Side-chain choices for a minibinder against a clostridial endosialidase

This site on an endosialidase from Clostridia poses a mixed chemical problem. It is built largely of beta strands, with exposed backbone groups that need hydrogen-bond partners, small hydrophobic patches that need covering, and lysines close enough to glutamates that a charged side chain can be attracted and repelled at once. All structures and outcomes here are computed predictions, plausible but untested by experiment.

The target sequence is: MPVVSELIRIEDDGTISFGNYELATKSKLQDFEYKGDLYKVKTFHEITKLERNGMFVYESVPGTAVNHFAVDDSEVTFAVEGNQDAQITVQLEDDREYEVFIDGIAVGGMTTNVSGKLVLSVELNEGVRTEIRIAGR

The starting 80-residue minibinder is: GPSVILSSDPNDPIYRAYIAESFAILRYFREVIFKDSPEMQKRADAIVAAYKKDPTDMSDTLHKGDDLVDEYEEELKAQQ

This is the structural model for those sequences.
């Protein structure tokens, strides 16, 4: 199931999944241990947020469900689902060039500023999984 | 599809729409959620003022505004 009823979980492939946009009221879980870091999630129909050690990782407005969220030195990948179009923000490295792929199709690139954040406006339809890959150059 | 990257170019109409929508969200926090709390309105104004002084990260400003809403809602629950 794309929504994460336990709010955040570690998947069999070692990635994490988080978020439940179906919730009517916000739900939070903190101090979730993953690979030596502590994560906090907040999620419901209006927003989904993920923090690592108190630092921004992911945010969507409105809420989403994120599956198989993976980060390494070169890229961020995840699947996302929601019931309406969403603004999705991901923390990346500052002053670095990235290219974005949505469902395997390049939609463009940008160089991050001092914030290191990349914002996407993504068309989401309930029941439709959208694959996102943000690749550093 | 219509999915797009939002550049940080202030002249990009898609980026400008994102900024305008973000300010509308912050204004909703200030005017509706914090309507009975001048203190929270003042703190919301400080968050917006900080963004205007260094306008590089609207997502951080939204994040802080949302945390302020959480703080206020917890305060209201504690008064029950």
């Amino acid at each position: 199931m794309p929504v994460v009823s336990e709010l955040i979980r570690i998947e069999d492939d070692g990635t994490i999944s988080f978020g439940n946009y179906e919730l009517a009221t916000k739900s939070k879980l903190q101090d979730f241990e993953y690979k030596g870091d502590l994560y906090k999630v907040k999620t419901f129909h209006e927003i989904t947020k993920l923090e690592r050690n108190g630092m921004f990782v992911y945010e969507s407005v409105p809420g989403t469900a994120v599956n198989h969220f993976a980060v390494d030195d070169s890229e961020v990948t995840f699947a996302v689902e929601g019931n309406q179009d969403a603004q999705i923000t991901v923390q990346l490295e500052d002053d670095r060039e990235y290219e974005v792929f949505i469902d395997g199709i390049a939609v463009g690139g940008m160089t991050t500023n001092v914030s290191g954040k990349l914002v996407l406006s993504v068309e989401l339809n309930e029941g439709v999984r959208t694959e996102i890959r943000i690749a550093g150059r | 599809g219509p999915s797009v990257i939002l550049s940080s170019d202030p002249n990009d109409p898609i980026y400008r729409a994102y900024i305008a929508e973000s300010f509308a969200i912050l204004r909703y926090f200030r005017e509706v959620i914090f309507k009975d709390s001048p203190e929270m309105q003042k703190r919301a104004d400080a968050i917006v003022a900080a963004y205007k002084k260094d306008p590089t990260d609207m997502s951080d400003t939204l994040h802080k505004g949302d945390d302020l809403v959480d703080e206020y809602e917890e305060e209201l629950k504690a008064q029950q």

At the start, a short binder strand pairs with target Val119 and Ser121, helix 1 rests Tyr18 against target Gln87 and Val119, and helix 3 faces the charged patch around target Lys42, Lys49 and Glu51. Every mutation is in the binder, and each trial is made on, and compared with, the best design so far.

Trial 1 is Y15F+E21K+D67K. In helix 1, Tyr15 has no steady target contact and Glu21 only grazes target Gln87. In helix 3, Asp67 forms a salt bridge with target Lys49 but sits near the like charge of Glu51. The variant outperforms the start in silico and is carried forward. Lys67 now pairs with target Glu51 and hydrogen-bonds to the Gly54 backbone, Lys21 lies against target Val61 and Pro62 while hydrogen-bonding to Gln84, and Phe15 brushes target Gln87. The pose also shifts: the binder gives up backbone bonds to target Ser121 and Glu123, while its Val4 reaches target Ile102 and its Ile14 meets target Asp85 and Ser121. Relief of charge repulsion plausibly helps, though no mutation is tested alone.

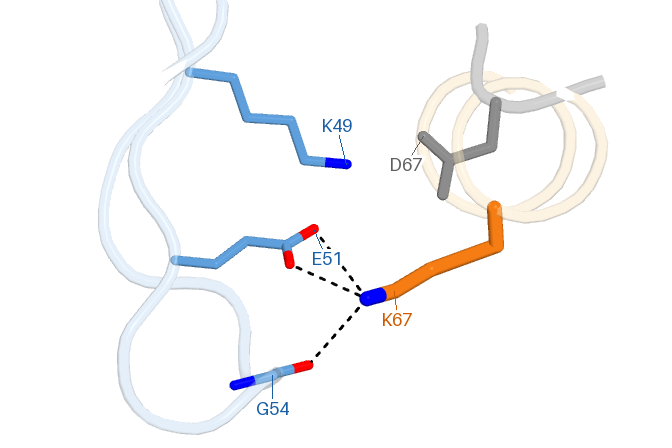
D67K with target Lys49, Glu51 and Gly54, showing the old side chain in gray, the new one in orange and target residues in blue. Throughout, dashed lines are the polar contacts of just the one model drawn; only those that persist from model to model count as bonds in the text.

Trial 2, K21P, replaces the helix 1 lysine that contacts target Val61, Pro62 and Gln84. The modelled interface deteriorates, so Lys21 stays. Proline keeps only a faint touch on Val61, and binder Ile14 loses its packing, although some contacts form around target Val119. Proline probably costs both reach and helix regularity, since it has no backbone NH to donate.

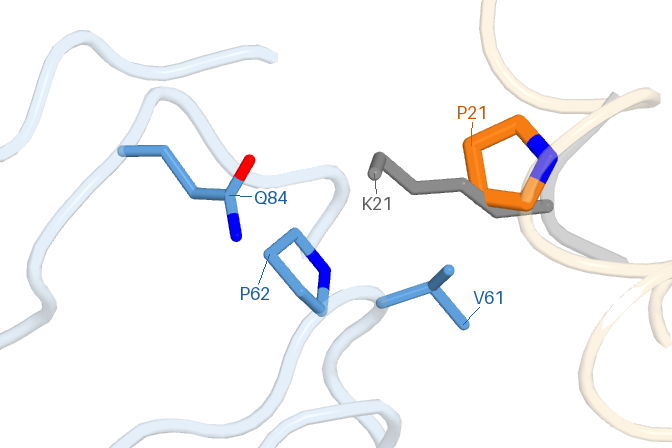
K21P beside target Val61, Pro62 and Gln84.

Trial 3 makes A50E in helix 2, where alanine has no lasting contact with the target. The computed result is essentially unchanged, and the mutation is not kept. Glutamate finds no target partner either, which likely explains the indifference.

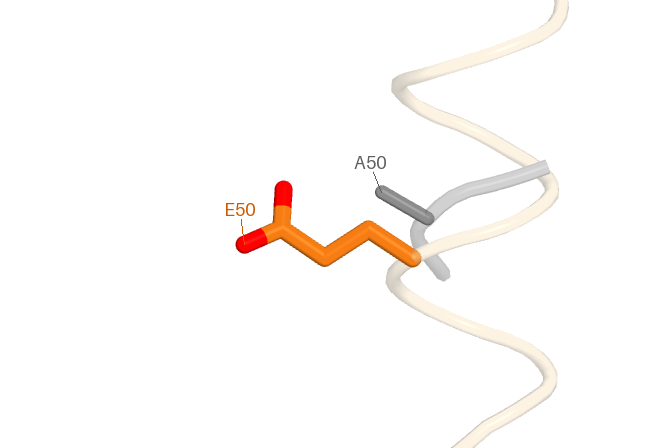
A50E, with no target residue near enough to be drawn.

Trial 4 combines I5V+Y18W+L62N. Ile5 in the strand lightly touches target Val119, Tyr18 in helix 1 sits against target Val61 and Gln87, and Leu62 in helix 3 leans on target Glu59. The combination underperforms badly in silico and is dropped. Trp18 keeps the same partners and Val5 gains a backbone bond to target Ser121, but Asn62 only skims target Lys49 and Glu59. Lost leucine packing or the bulk of tryptophan could be responsible; the trial cannot separate the mutations.

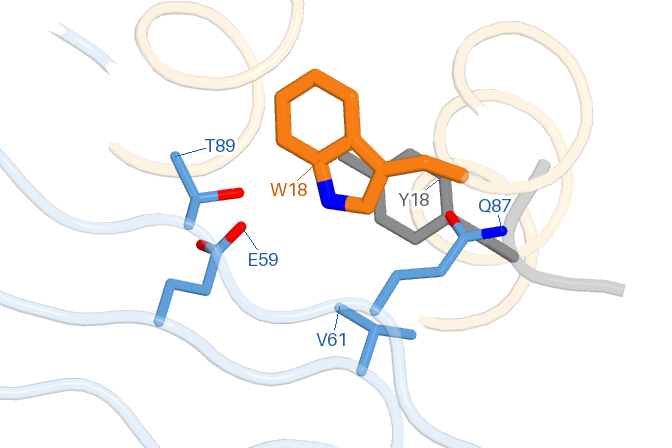
Y18W among target Glu59, Val61, Gln87 and Thr89.

Trial 5, D60H+E73Y, changes two acids in helix 3. Asp60 is in marginal contact with target Lys117, while Glu73 forms salt bridges with target Lys26 and Lys28. The pair is computed to be strongly unfavorable, and both acids stay. The binder can no longer be placed reliably, so its new contacts are unknown. Removing negative charge opposite target lysines is a reasonable suspect.

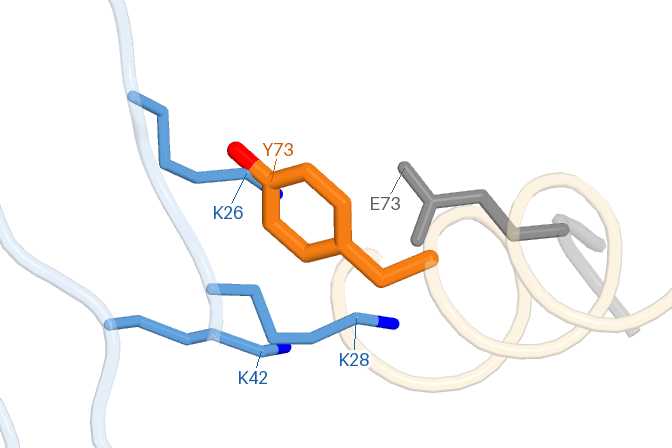
E73Y laid onto the earlier design's pose, with target Lys26, Lys28 and Lys42.

Trial 6 is S8P, in the loop after the strand, where serine makes no consistent target contact. The modelled interface improves, and Pro8 is kept. Its ring rests on target Val119, adding nonpolar contact, and its restricted backbone may also steady the loop.

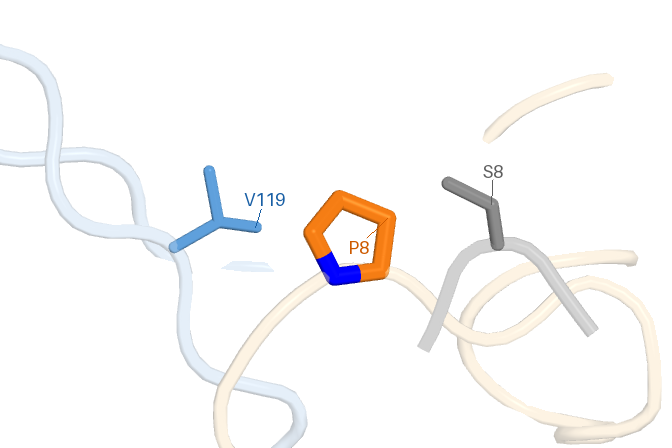
S8P next to target Val119.

Trial 7 changes the neighboring loop residue with S7G. Ser7 only grazes target Val119. The mutation is computed to be favorable and joins the best design so far. Gly7 makes a backbone-to-backbone hydrogen bond with Val119, and binder Leu6 gains packing against target Leu120. Glycine's conformational freedom probably lets the strand pairing extend into the loop.

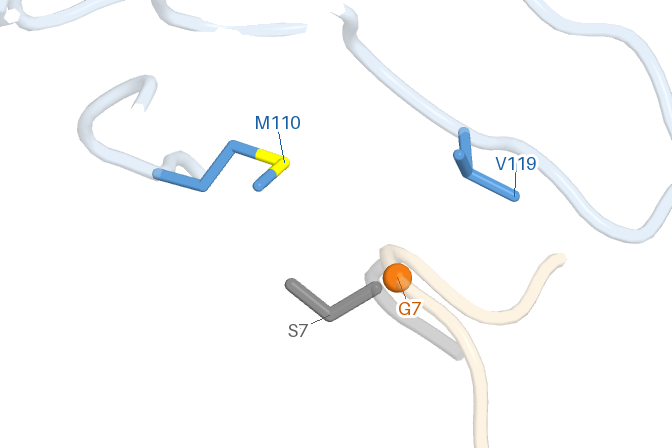
S7G with target Met110 and Val119.

Trial 8 is S3L+Y18I+S59Q. Ser3, just before the strand, shares a backbone bond with target Glu123, Tyr18 covers target Val61 and Gln87, and Ser59 in helix 3 hydrogen-bonds to target Glu59 and Lys117. In silico the variant underperforms by a wide margin, and it is set aside. No dependable bound arrangement emerges. Isoleucine may fail to replace the flat aromatic ring, or glutamine may be too long for the serine's place, but neither idea is tested separately.

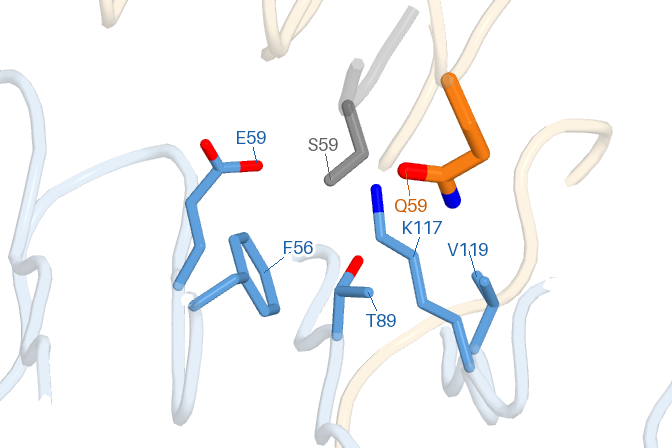
S59Q laid onto the earlier design's pose, with target Phe56, Glu59, Thr89, Lys117 and Val119.

Trial 9 tries S3Y+S22G. Ser3 has its backbone bond to target Glu123, and Ser22 in helix 1 just reaches target Val61. The modelled interface holds about level, and neither mutation is retained. Tyr3 preserves the bond, as a backbone interaction readily allows, and Gly22 loses contact. Binder Tyr18 gains a hydrogen bond to target Glu59 while binder Leu6 leaves target Leu120, so small effects may cancel.

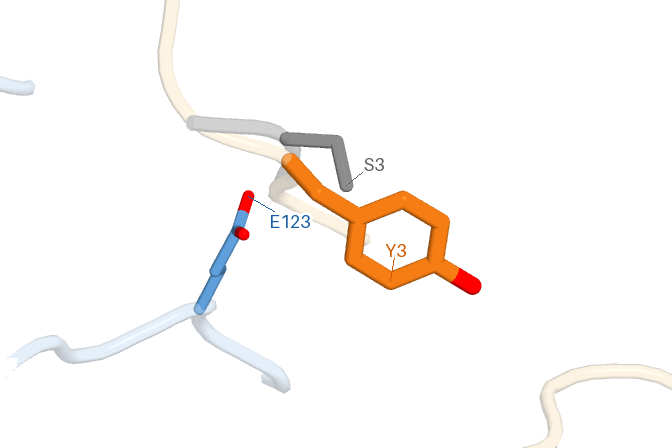
S3Y beside target Glu123.

Trial 10, D12E, lengthens the aspartate in the loop before helix 1 that hydrogen-bonds to target Ser121. The modelled interface deteriorates sharply, so Asp12 remains. Glu12 has no steady target partner, and binder Ile14 loses contact with target Ala86. With the charge unchanged, the likely cause is geometry: an extra methylene carries the carboxylate out of position.

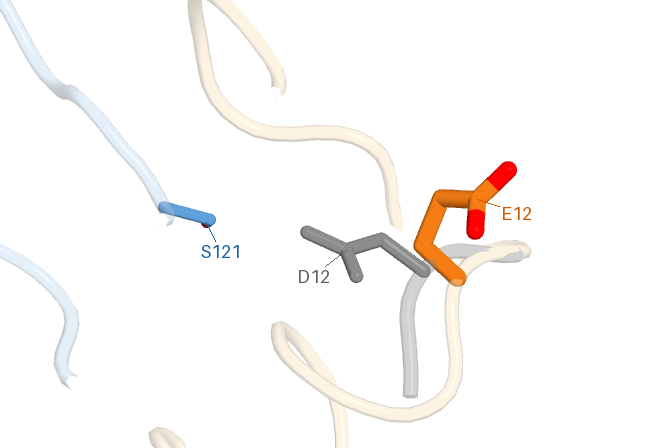
D12E near target Ser121.

Trial 11 is I25R, at a helix 1 residue nestled against target Glu46 and Val61. It is computed to be highly unfavorable and is discarded. The prediction no longer settles on a trustworthy pose. Despite the nearby glutamate, this spot seems to suit a compact hydrophobic group, perhaps because arginine is hard to fit and costly to strip of water.

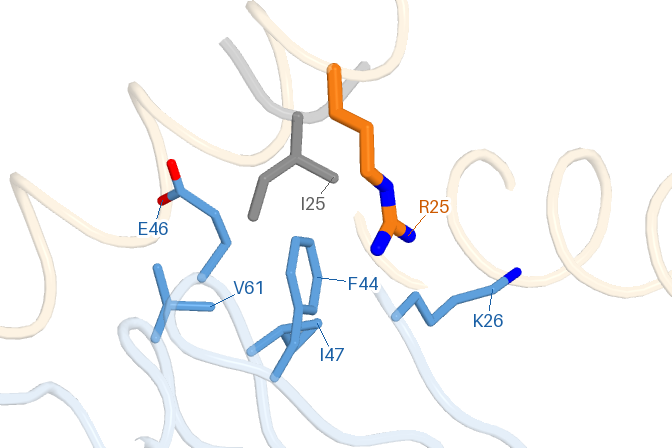
I25R laid onto the earlier design's pose, with target Lys26, Phe44, Glu46, Ile47 and Val61.

Trial 12 makes V4I in the strand, where valine contacts target Ile102 and Val122. The variant performs about equally in silico, and Val4 stays. Isoleucine keeps those partners and adds target Val107, suggesting that valine already supplies the packing that matters.

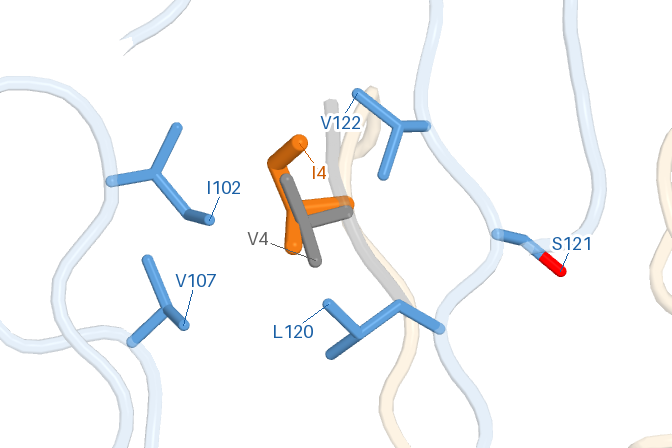
V4I with target Ile102, Val107, Leu120, Ser121 and Val122.

Trial 13 is I5V+F15V. By now Ile5 shares a backbone bond with target Ser121, while Phe15 lightly touches target Gln87 and Ser121. A large deterioration of the modelled interface follows, and the pair is rejected. Val15 keeps the light touches, but Val5 loses steady contact, and the bonds from binder Ser3 to target Glu123 and binder Asp12 to target Ser121 disappear. The strand appears to loosen. I5V occurs in both this trial and trial 4, but never alone, and there it gains the Ser121 bond, so its role is uncertain.

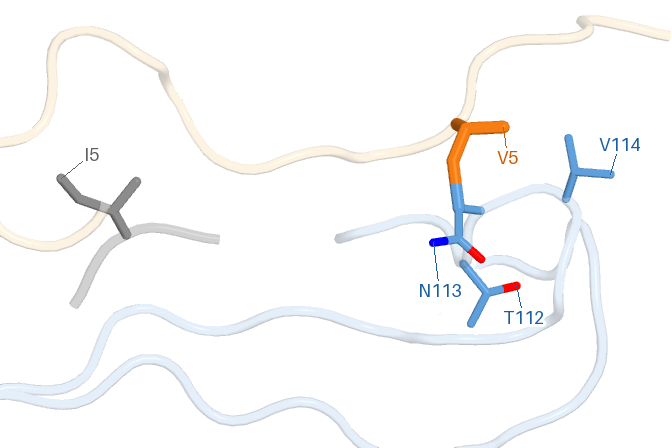
I5V with the old binder laid onto the new pose, near target Thr112, Asn113 and Val114.

Trial 14, L6M, alters the strand leucine lying over target Val100, Gly108, Gly109 and Leu120. The swap is computed to be neutral, and Leu6 is retained. Methionine covers much the same patch, trading target Gly109 for Val107 and Met110, so either hydrophobic side chain apparently serves.

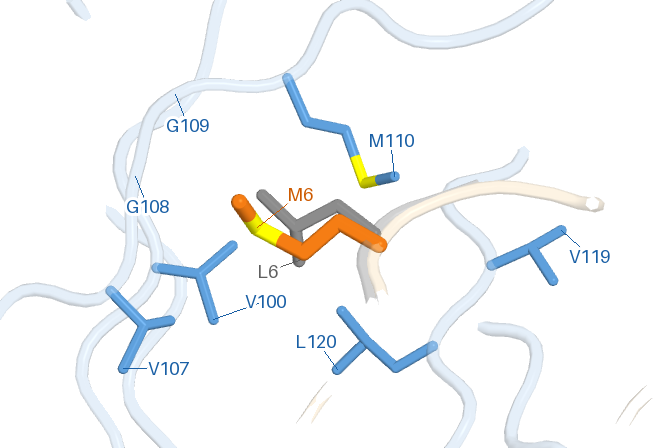
L6M with target Val100, Val107, Gly108, Gly109, Met110, Val119 and Leu120.

Trial 15 pairs S3R+F15Y. Ser3 holds target Glu123 through the backbone alone, and Phe15 skims target Gln87 and Ser121. This variant outperforms the best design so far in silico and replaces it. Arg3 keeps the backbone bond and adds packing and a salt bridge with Glu123, while the restored Tyr15 settles against Gln87. Helix 3 loses some contacts, including those of binder Ser59 with target Glu59 and binder His63 with target Lys49. Charge pairing is an appealing explanation, but the tyrosine may contribute too.

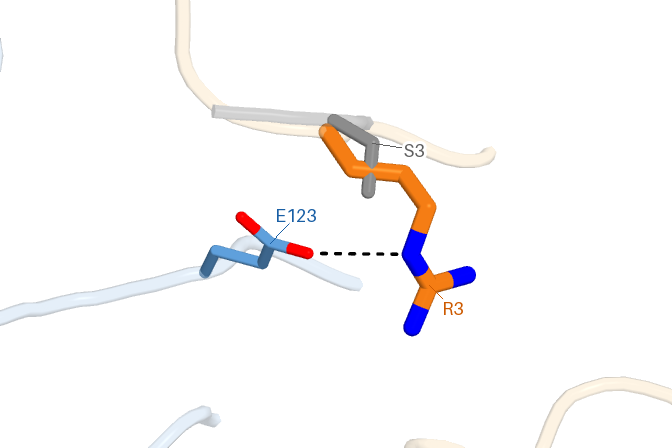
S3R beside target Glu123.

Trial 16 is K67Y, replacing the helix 3 lysine that engages target Glu51 and the Gly54 backbone. It underperforms in silico, so Lys67 stays. Tyrosine makes no steady target contact, and binder His63 comes away from target Phe56. This single mutation supports the inference that a positive charge is useful at position 67.

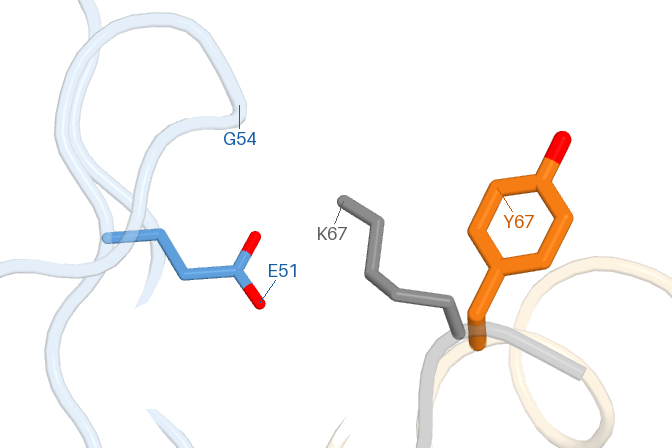
K67Y with target Glu51 and Gly54.

Trial 17 is F29E+M40K. Neither Phe29 in helix 1 nor Met40 in helix 2 has a persistent target contact. The modelled interface improves, and both mutations are kept. Glu29 just reaches target Lys26, and the new lysine has no steady target partner. Binder Ser59 regains its bond to target Glu59, and binder His63 its packing on target Lys49. Longer-range electrostatics or altered helix packing could be involved, but the mutated residues' contacts do not explain the gain.

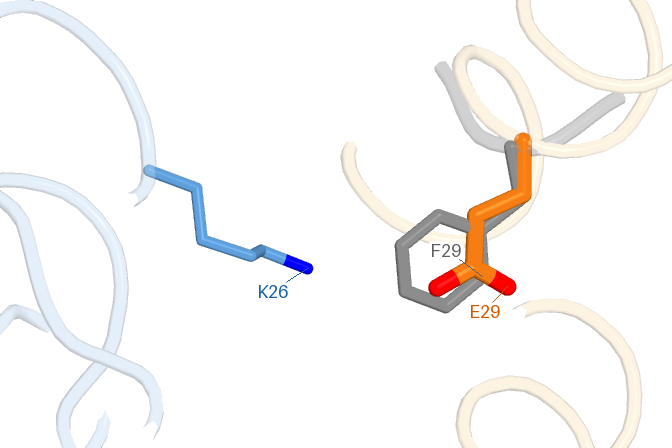
F29E near target Lys26.

The best design overall comes from trial 17 and far outperforms the start in silico, with a confidently predicted interface. It carries S3R+S7G+S8P+E21K+F29E+M40K+D67K, and its sequence is: GPRVILGPDPNDPIYRAYIAKSFAILRYEREVIFKDSPEKQKRADAIVAAYKKDPTDMSDTLHKGDKLVDEYEEELKAQQ

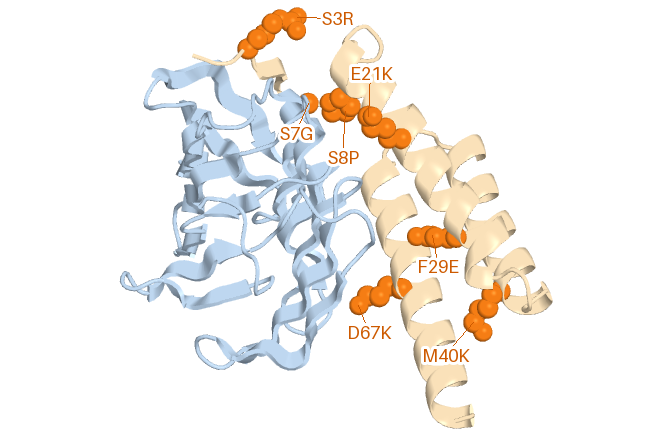
The whole final complex, with the target pale blue, the binder pale orange and side chains that differ from the start as orange spheres.

Against this target, the predictions favor a binder whose backbone at positions 3, 5 and 7 pairs with target Glu123, Ser121 and Val119. Hydrophobic side chains at binder positions 4 and 6 support that pairing, with some latitude in size, followed by glycine at 7 and proline at 8. Arginine fits at 3, although its salt bridge does not persist in the final model. Position 12 favors the short reach of aspartate toward target Ser121.

On helix 1, the favored design packs with Ile14, Tyr18 and Ile25, and extends Lys21 across target Val61 and Pro62 to Gln84. On helix 3, it keeps the small polar Ser59 and the packing of Leu62 and His63, and it matches charges locally: binder Asp66, Asp70 and Glu73 face target lysines, while binder Lys67 faces target Glu51.

The predictions argue directly against glutamate at binder position 12, proline at 21, arginine at 25 and tyrosine at 67. More tentatively, because the mutations come in groups, they discourage shrinking positions 5 and 15, replacing Tyr18, Ser59 or Leu62, and removing the acids at 60 and 73.